Antibody changes at a helical face of a bacterial response regulator domain

The starting antibody Fv covered a largely helical patch on a bacterial response regulatory domain-containing protein, acidic at one end, hydrophobic in the middle and polar at the other. All structures and binding outcomes here were computed, not measured.

Target sequence: MSNIVLLEIEEDIRLAAQIVAKNRGIVLKVYADYADYKNHTAEDDKVCSSDESESRQHNFHYIKKPYTAHQLLELISTLG

Starting design: VH: QVQLVQSGGEVKKPGASVKVSCKASGYTSSMRNMSWVRQAPGQGLEWMGWIFNLIDFIKYAQKVQGRVSMTIDTHTSTANMELRSLRSDDTAVYYCAKPVLDPESTNGNISLGVWGQGTTVTVSS VL: DVVMTQSPLSLPVTLGQPASISCRSSQSLLDSDGNTYLSWFQQRPGQSPRRLIYKVSNRDSGVPDRFSGSGSGTDFTLKISRVEAEDVGVYYCMQYVQLPLTFGGGTKVEIK

This is the structural model for those sequences.
């Protein structure tokens, strides 16, 4: 089963993302950035980052800030 | 590094309302959530609820449902909790406390991290 | 609501001796991800609470290693291996597996 991963430097946004995912029964792993994530990678991870440079460097999906709860839900559903 | 500084203590009569403010400092981005906990004299801790402004998610504890309002002013990084129709058993120290994820979170279980210094609210006739 | 019960209510200890605090939940704190969501907080006299332990046994940053947590399911323990004067205060367990967040009634640690 693929994990959905969000890289997001702002803790308050990581908190919101976790609440949204849990309310939908979706397992979402959150990290602040690639430096935090790199030792927890798994094959078939579906990774999204809110940092454009990081997304480009690692070929992650990019989600541009600011984003709404609806946009986050849509992204999670698309990656899943 | 985040510090939470609360408004000063208040004395109120039954039936009145109180508004407790909690201002975050040392926070480099807009504050978007807060939790509130109260502690009656000589008693334990009672969770009152929390607000996650970014996703319009508010949850109040059943004991205060209908009497409490929680808001966040992101421009001033200030959370407010208003408790209406005060009773003598609302006498307590009211704390704001920051919701936090555990390190390397993989599940949406949210604990409490930094706490404000507390605001004493005394309700007496 | 998950009811959290602590014992003892009061725990007088001699400086340098161990202390042990019990916390019991009315239902399992194990979540679907295999983790158990129990925190311990310390409230020193005249101060606000401070988190010591998260997920049963993980010390928060800056917490001395004389504090340790253990347990599973519904039974949990906080231990202080050698009590120091600064450890005086009230200790609370809190479950965060479901809302509302609920705390134990507290255990007052004092030096005898």
């Amino acid at each position: 089963m693929s994990n959905i991963v969000l890289l997001e430097i702002e803790e308050d946004i990581r908190l919101a993302a976790q609440i949204v995912a849990k309310n939908r029964g979706i397992v979402l792993k959150v990290y602040a950035d690639y430096a935090d994530y790199k030792n927890h990678t798994a094959e078939d991870d579906k990774v999204c980052s809110s940092d454009e440079s990081e997304s480009r460097q690692h070929n992650f999906h990019y989600i541009k800030k600011p984003y709404t709860a609806h946009q986050l839900l849509e992204l999670i559903s698309t990656l899943g | 590094q985040v510090q939470l500084v609360q408004s000063g203590g208040e004395v109120k009569k039954p039936g009145a309302s109180v508004k407790v403010s909690c201002k975050a400092s040392g926070y480099t981005s807009s504050m978007r959530n807060m939790s509130w906990v109260r502690q009656a004299p000589g008693q334990g801790l009672e969770w009152m609820g929390w607000i996650f402004n970014l996703i319009d998610f508010i949850k109040y504890a059943q004991k205060v449902q209908g009497r409490v309002s929680m808001t966040i002013d992101t421009h001033t990084s200030t959370a407010n909790m208003e408790l209406r129709s005060l009773r003598s058993d609302d006498t307590a120290v009211y704390y704001c406390a920051k919701p936090v994820l555990d390190p390397e979170s993989t599940n949406g279980n949210i604990s409490l991290g930094v706490w404000g210094q507390g605001t004493t609210v005394t309700v007496s006739s | 609501d998950v009811v959290m019960t602590q014992s003892p209510l009061s725990l007088p200890v001699t400086l340098g001796q161990p202390a042990s605090i019990s916390c019991r939940s009315s239902q399992s704190l194990l979540d679907s991800d295999g983790n158990t969501y129990l925190s311990w907080f310390q409230q020193r006299p005249g101060q606000s609470p401070r988190r010591l332990i998260y997920k049963v046994s993980n010390r928060d940053s800056g917490v001395p290693d004389r504090f340790s947590g253990s347990g599973s399911g519904t039974d949990f323990t906080l231990k202080i291996s050698r009590v120091e004067a600064e450890d005086v205060g009230v200790y609370y367990c809190m479950q965060y597996v479901q809302l509302p967040l609920t705390f134990g009634g507290g255990t007052k640690v004092e030096i005898k």

Numbering runs sequentially along each chain. At the start, heavy-chain Tyr27, Arg32, Asn33 and Lys98 surrounded target Asp12. Hydrophobic residues of CDR-H2 and CDR-H3 covered target Leu15, Ala16 and Ile19, while light-chain Asp31 formed a salt bridge with target Lys22.

The heavy-chain Ile55→Leu and Ser105→Tyr changes seemed to hurt predicted binding badly. Ser105 had hydrogen-bonded to target Gln18 and Val30, whereas the bulky tyrosine found no steady partner. Leu55 traded target Ile19 for Thr68 and Ala69. The lost bonds may have mattered, but neither change was tested alone.

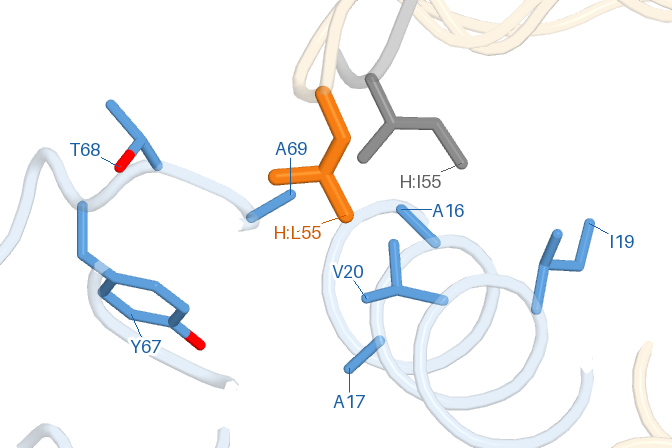
Heavy-chain Ile55→Leu near target Ala16, Val20 and Ala69, with the old side chain gray, the new one orange and target residues blue. Throughout, dashed lines are the polar contacts of just the one model drawn; the text follows the consensus of the predictions, so the two can differ.

With heavy-chain Asn33→Pro and Lys98→His, predicted binding came out far weaker than for the starting design. Proline touched target Asp12 but could not donate asparagine's hydrogen bond, and the shorter, mostly neutral histidine lost lysine's salt bridge to it. A new bridge from heavy-chain Arg32 to that aspartate apparently did not compensate.

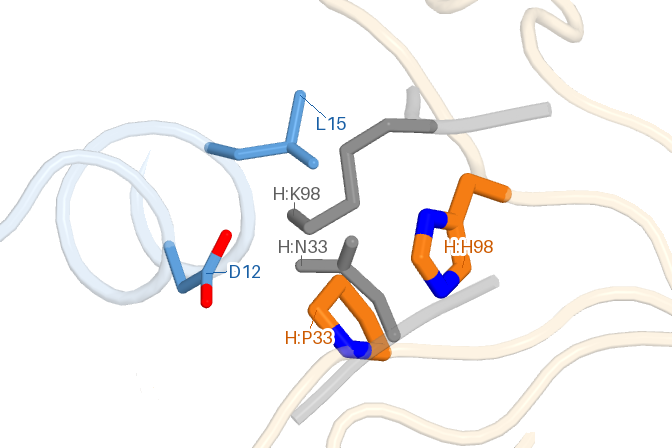
Heavy-chain Asn33→Pro and Lys98→His beside target Asp12 and Leu15.

The heavy-chain Asn33→Ile and Gly108→Arg mutant was predicted to be strongly affinity-reducing. Ile33 replaced a hydrogen bond to target Asp12 with packing against Asp12 and Leu15. Arg108 only grazed target Lys22 and lost glycine's backbone bond to Gln18, perhaps by reshaping the loop.

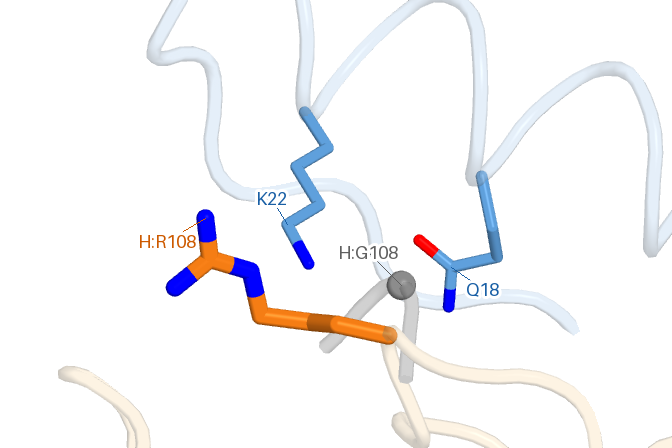
Heavy-chain Gly108→Arg beside target Gln18 and Lys22.

The heavy-chain Phe52→Leu, Ile55→Leu and Leu101→Tyr changes seemed to hurt modelled binding severely. The original residues had covered the target helix between Arg14 and Val20. The mutant could not be placed reliably, so its contacts offered no explanation.

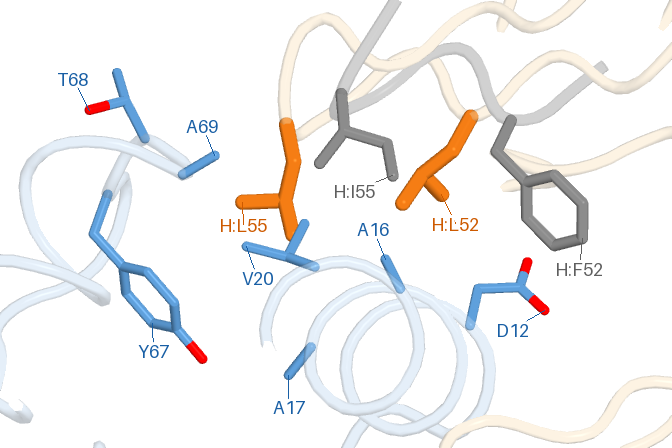
Heavy-chain Ile55→Leu and Phe52→Leu with target Asp12, Ala16, Val20 and Tyr67.

With heavy-chain Leu54→Val and Leu101→Tyr plus light-chain Leu99→Glu, predicted binding came out stronger than for the starting design. Glu99 hydrogen-bonded to target Asn23, where leucine had made no lasting contact. Val54 kept target Ile13 but released Ala16, and Tyr101 only brushed the helix that leucine had packed against. The new polar bond was one plausible contributor, and all three changes were carried forward.

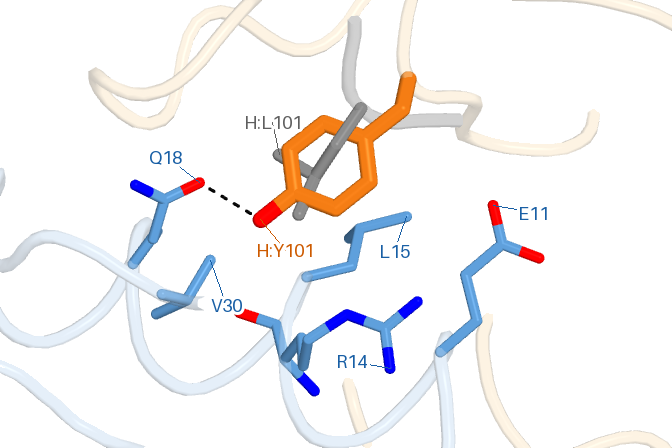
Heavy-chain Leu101→Tyr among target Glu11, Arg14, Leu15 and Gln18.

The heavy-chain Phe52→Leu and Asn109→Lys changes seemed to hurt computed binding greatly. Phe52 had covered target Leu15, Ala16 and Ile19, and Asn109 had lain near target Lys22. Lost packing or repulsion between lysines was possible, but no dependable structure emerged to support either.

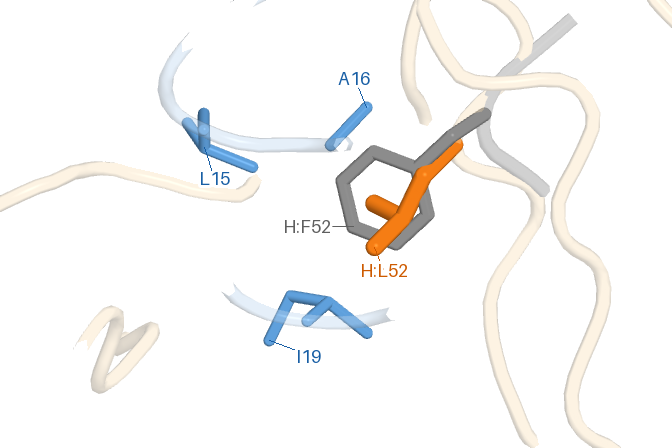
Heavy-chain Phe52→Leu, laid onto the earlier design's pose, with target Leu15, Ala16 and Ile19.

The heavy-chain Trp50→Asn, Phe57→Tyr and Pro99→Tyr mutant was predicted to be roughly affinity-neutral and was not kept. Asn50 lost tryptophan's contact with target Ile19, while Tyr99 covered Leu15 and Ile19 where proline had only skimmed Leu15. Tyr57 left target Ile19 and hydrogen-bonded to Asn23, as heavy-chain Lys59 lost its own bond there. Gains and losses may have cancelled.

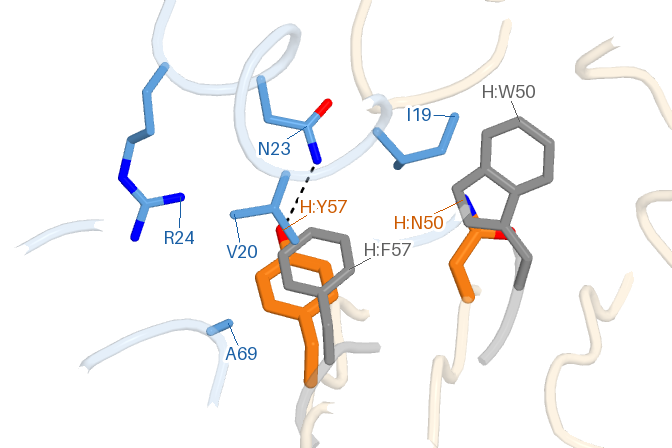
Heavy-chain Phe57→Tyr and Trp50→Asn near target Ile19, Val20 and Asn23.

With heavy-chain Tyr101→Asp alone, predicted binding came out stronger than for the best design so far. The ring's glancing contacts with target Glu11, Leu15 and Gln18 gave way to a hydrogen bond with Gln18. A definite polar partner was probably worth more than a loosely seated ring, and Asp101 was kept.

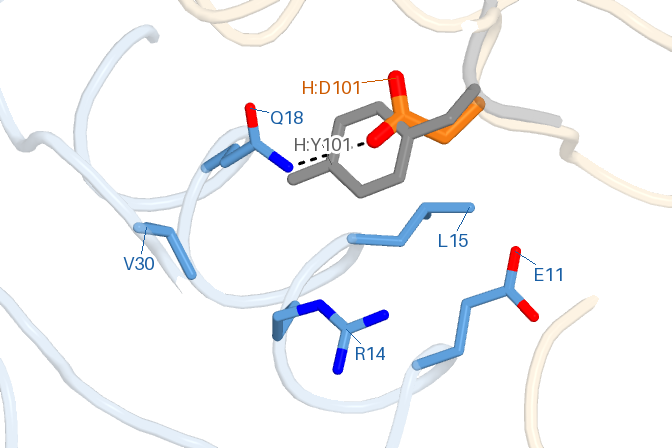
Heavy-chain Tyr101→Asp with target Arg14, Leu15 and Gln18.

The heavy-chain Ile55→Leu, Asp101→Tyr and Thr106→Pro mutant was predicted to be affinity-reducing. Leu55 lost isoleucine's packing against target Val20 and its backbone bond to Ala69. Tyr101 lay against the helix and bonded to target Arg14 instead of Gln18, while the backbone of Pro106 picked up Gln18. No single change could be blamed.

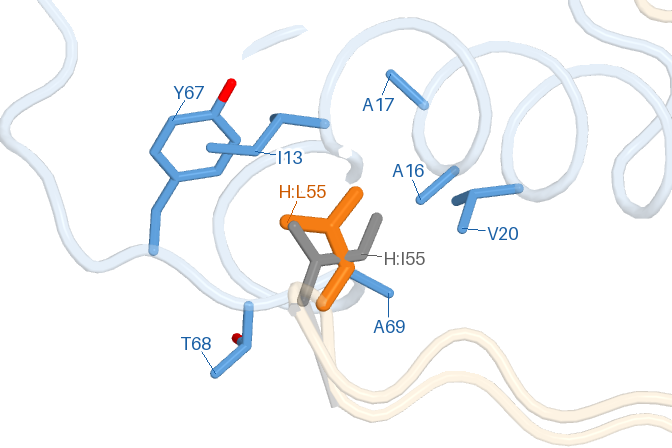
Heavy-chain Ile55→Leu among target Ala16, Val20, Tyr67 and Ala69.

The heavy-chain Phe52→Leu and Asp101→Tyr changes seemed to help predicted binding, and both were carried forward. Leu52 kept target Ala16 and Ile19 but released Leu15. Tyr101 preserved the bond to target Gln18, packed against Glu11, Leu15 and Gln18, and bonded to the backbone of Arg14 and Leu15. The smaller leucine may have let the tyrosine settle, although the same pair had fared badly in an earlier background that included Leu55.

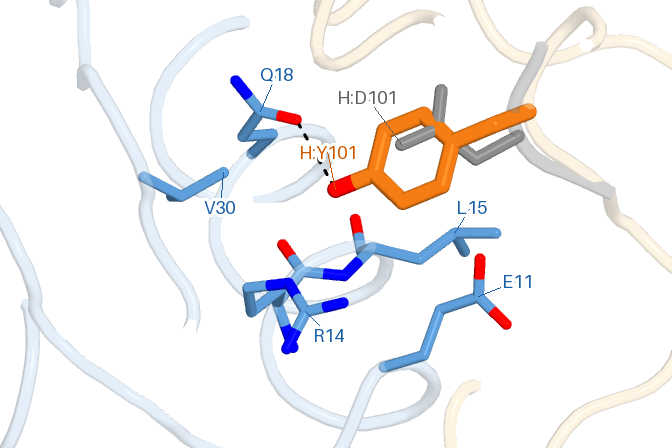
Heavy-chain Asp101→Tyr with target Glu11, Arg14, Leu15 and Gln18.

With heavy-chain Lys59→Arg and Gly108→Pro plus light-chain Asp31→Ile, modelled binding came out far weaker than for the best design so far. Uncharged Ile31 lost the salt bridge to target Lys22, and Arg59 lost the hydrogen bond to Asn23. Heavy-chain Tyr101 also shed its hydrogen bonds. New packing from Pro108 against target Gln18, Ile19 and Lys22 was apparently a poor exchange.

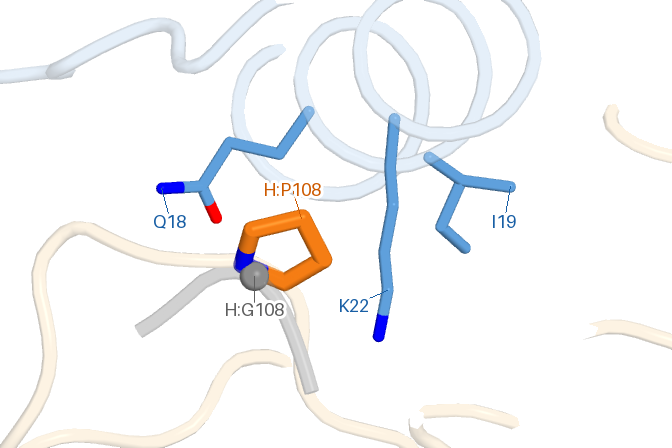
Heavy-chain Gly108→Pro beside target Gln18, Ile19 and Lys22.

The mutant carrying heavy-chain Val100→Leu and light-chain Asp31→Asn was predicted to be strongly affinity-reducing. Leu100, like valine, scarcely reached target Leu15. Neutral Asn31 gave up the salt bridge to target Lys22, and heavy-chain Tyr101 again lost its hydrogen bonds. This pointed to the aspartate's charge without isolating it.

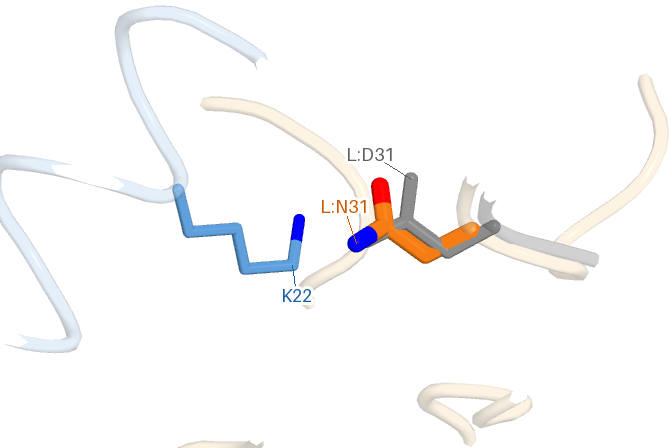
Light-chain Asp31→Asn near target Lys22, with the old binder laid onto the new pose.

The heavy-chain Phe57→Tyr change seemed to hurt predicted binding sharply. The ring kept target Val20 and Ala69, adding Ile19 and a hydrogen bond to Asn23. However, heavy-chain Arg32 and Asn33 lost their bonds to target Asp12. Accommodating the hydroxyl may have shifted this particular design, since the earlier mutant containing Tyr57 had shown no net cost.

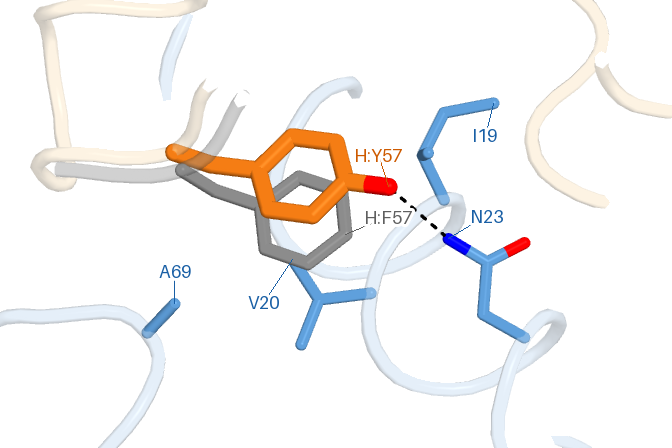
Heavy-chain Phe57→Tyr among target Ile19, Val20, Asn23 and Ala69.

With heavy-chain Ile110→Val and light-chain Glu99→Leu, computed binding came out weaker than for the best design so far. Val110 still covered target Leu15 and Ile19, while Leu99 touched target Asn23 without glutamate's hydrogen bond. Heavy-chain Lys59 lost its bond there too, suggesting that this target amide preferred polar partners.

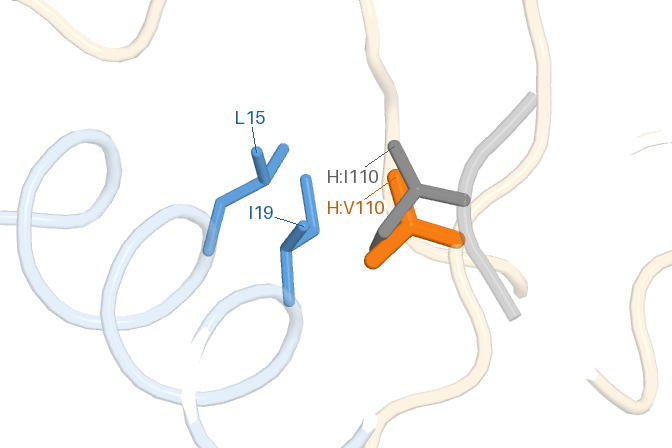
Heavy-chain Ile110→Val against target Leu15 and Ile19.

The heavy-chain Ser30→Thr mutant was predicted to be strongly affinity-reducing. Serine had made no stable target contact, threonine just reached target Asp12, and heavy-chain Lys98 gained a salt bridge there. The contacts did not explain this result.

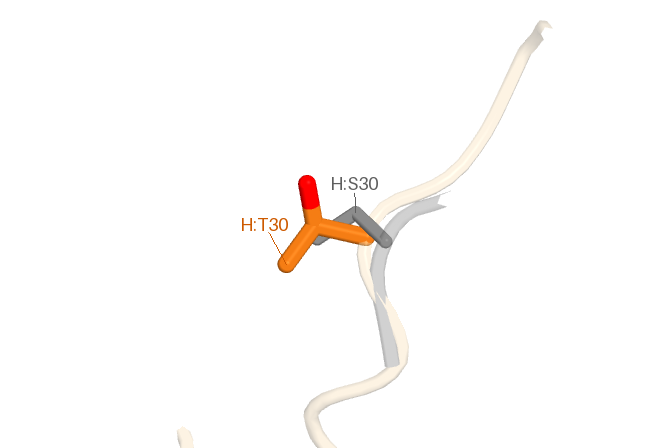
Heavy-chain Ser30→Thr, with no target residue close enough to be drawn.

The best design overall carried heavy-chain Phe52→Leu, Leu54→Val and Leu101→Tyr with light-chain Leu99→Glu. Its predicted binding was far better than at the start, and its interface was modelled with confidence.

Final design: VH: QVQLVQSGGEVKKPGASVKVSCKASGYTSSMRNMSWVRQAPGQGLEWMGWILNVIDFIKYAQKVQGRVSMTIDTHTSTANMELRSLRSDDTAVYYCAKPVYDPESTNGNISLGVWGQGTTVTVSS VL: DVVMTQSPLSLPVTLGQPASISCRSSQSLLDSDGNTYLSWFQQRPGQSPRRLIYKVSNRDSGVPDRFSGSGSGTDFTLKISRVEAEDVGVYYCMQYVQEPLTFGGGTKVEIK

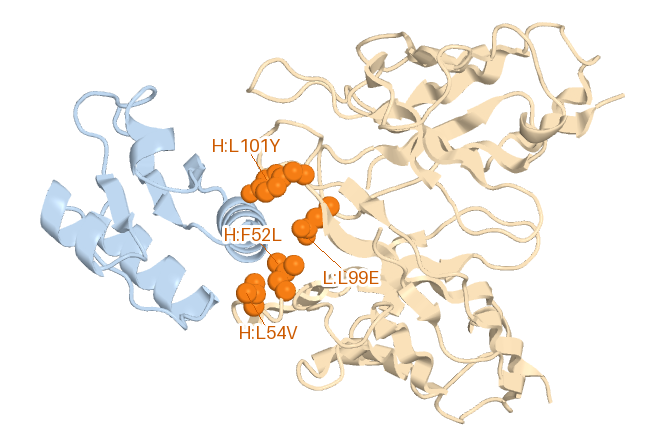
The whole final complex, with the target pale blue, the binder pale orange and side chains that differ from the start as orange spheres.

The predictions favored a hydrophobic center held between polar anchors. Heavy-chain Trp50, Leu52, Ile55, Phe57 and Ile110 supplied nonpolar cover for target Leu15, Ala16, Ile19, Val20 and Ala69. At one end, target Glu10 and Asp12 suited a positive charge and a hydrogen-bond donor, from heavy-chain Arg32 and Asn33. At the other, target Lys22 suited acidic light-chain Asp31, and target Asn23 suited hydrogen bonds from light-chain Glu99 and heavy-chain Lys59. Heavy-chain position 101 did best when bonded to target Gln18, as aspartate or as a well-seated tyrosine alongside Leu52.

In the final background, the predictions disfavored heavy-chain Tyr57 and Thr30 individually. On evidence from combined changes only, they also argued against heavy-chain Leu55, nonpolar replacements for heavy-chain Asn33, replacing heavy-chain Gly108, and removing the charge of light-chain Asp31.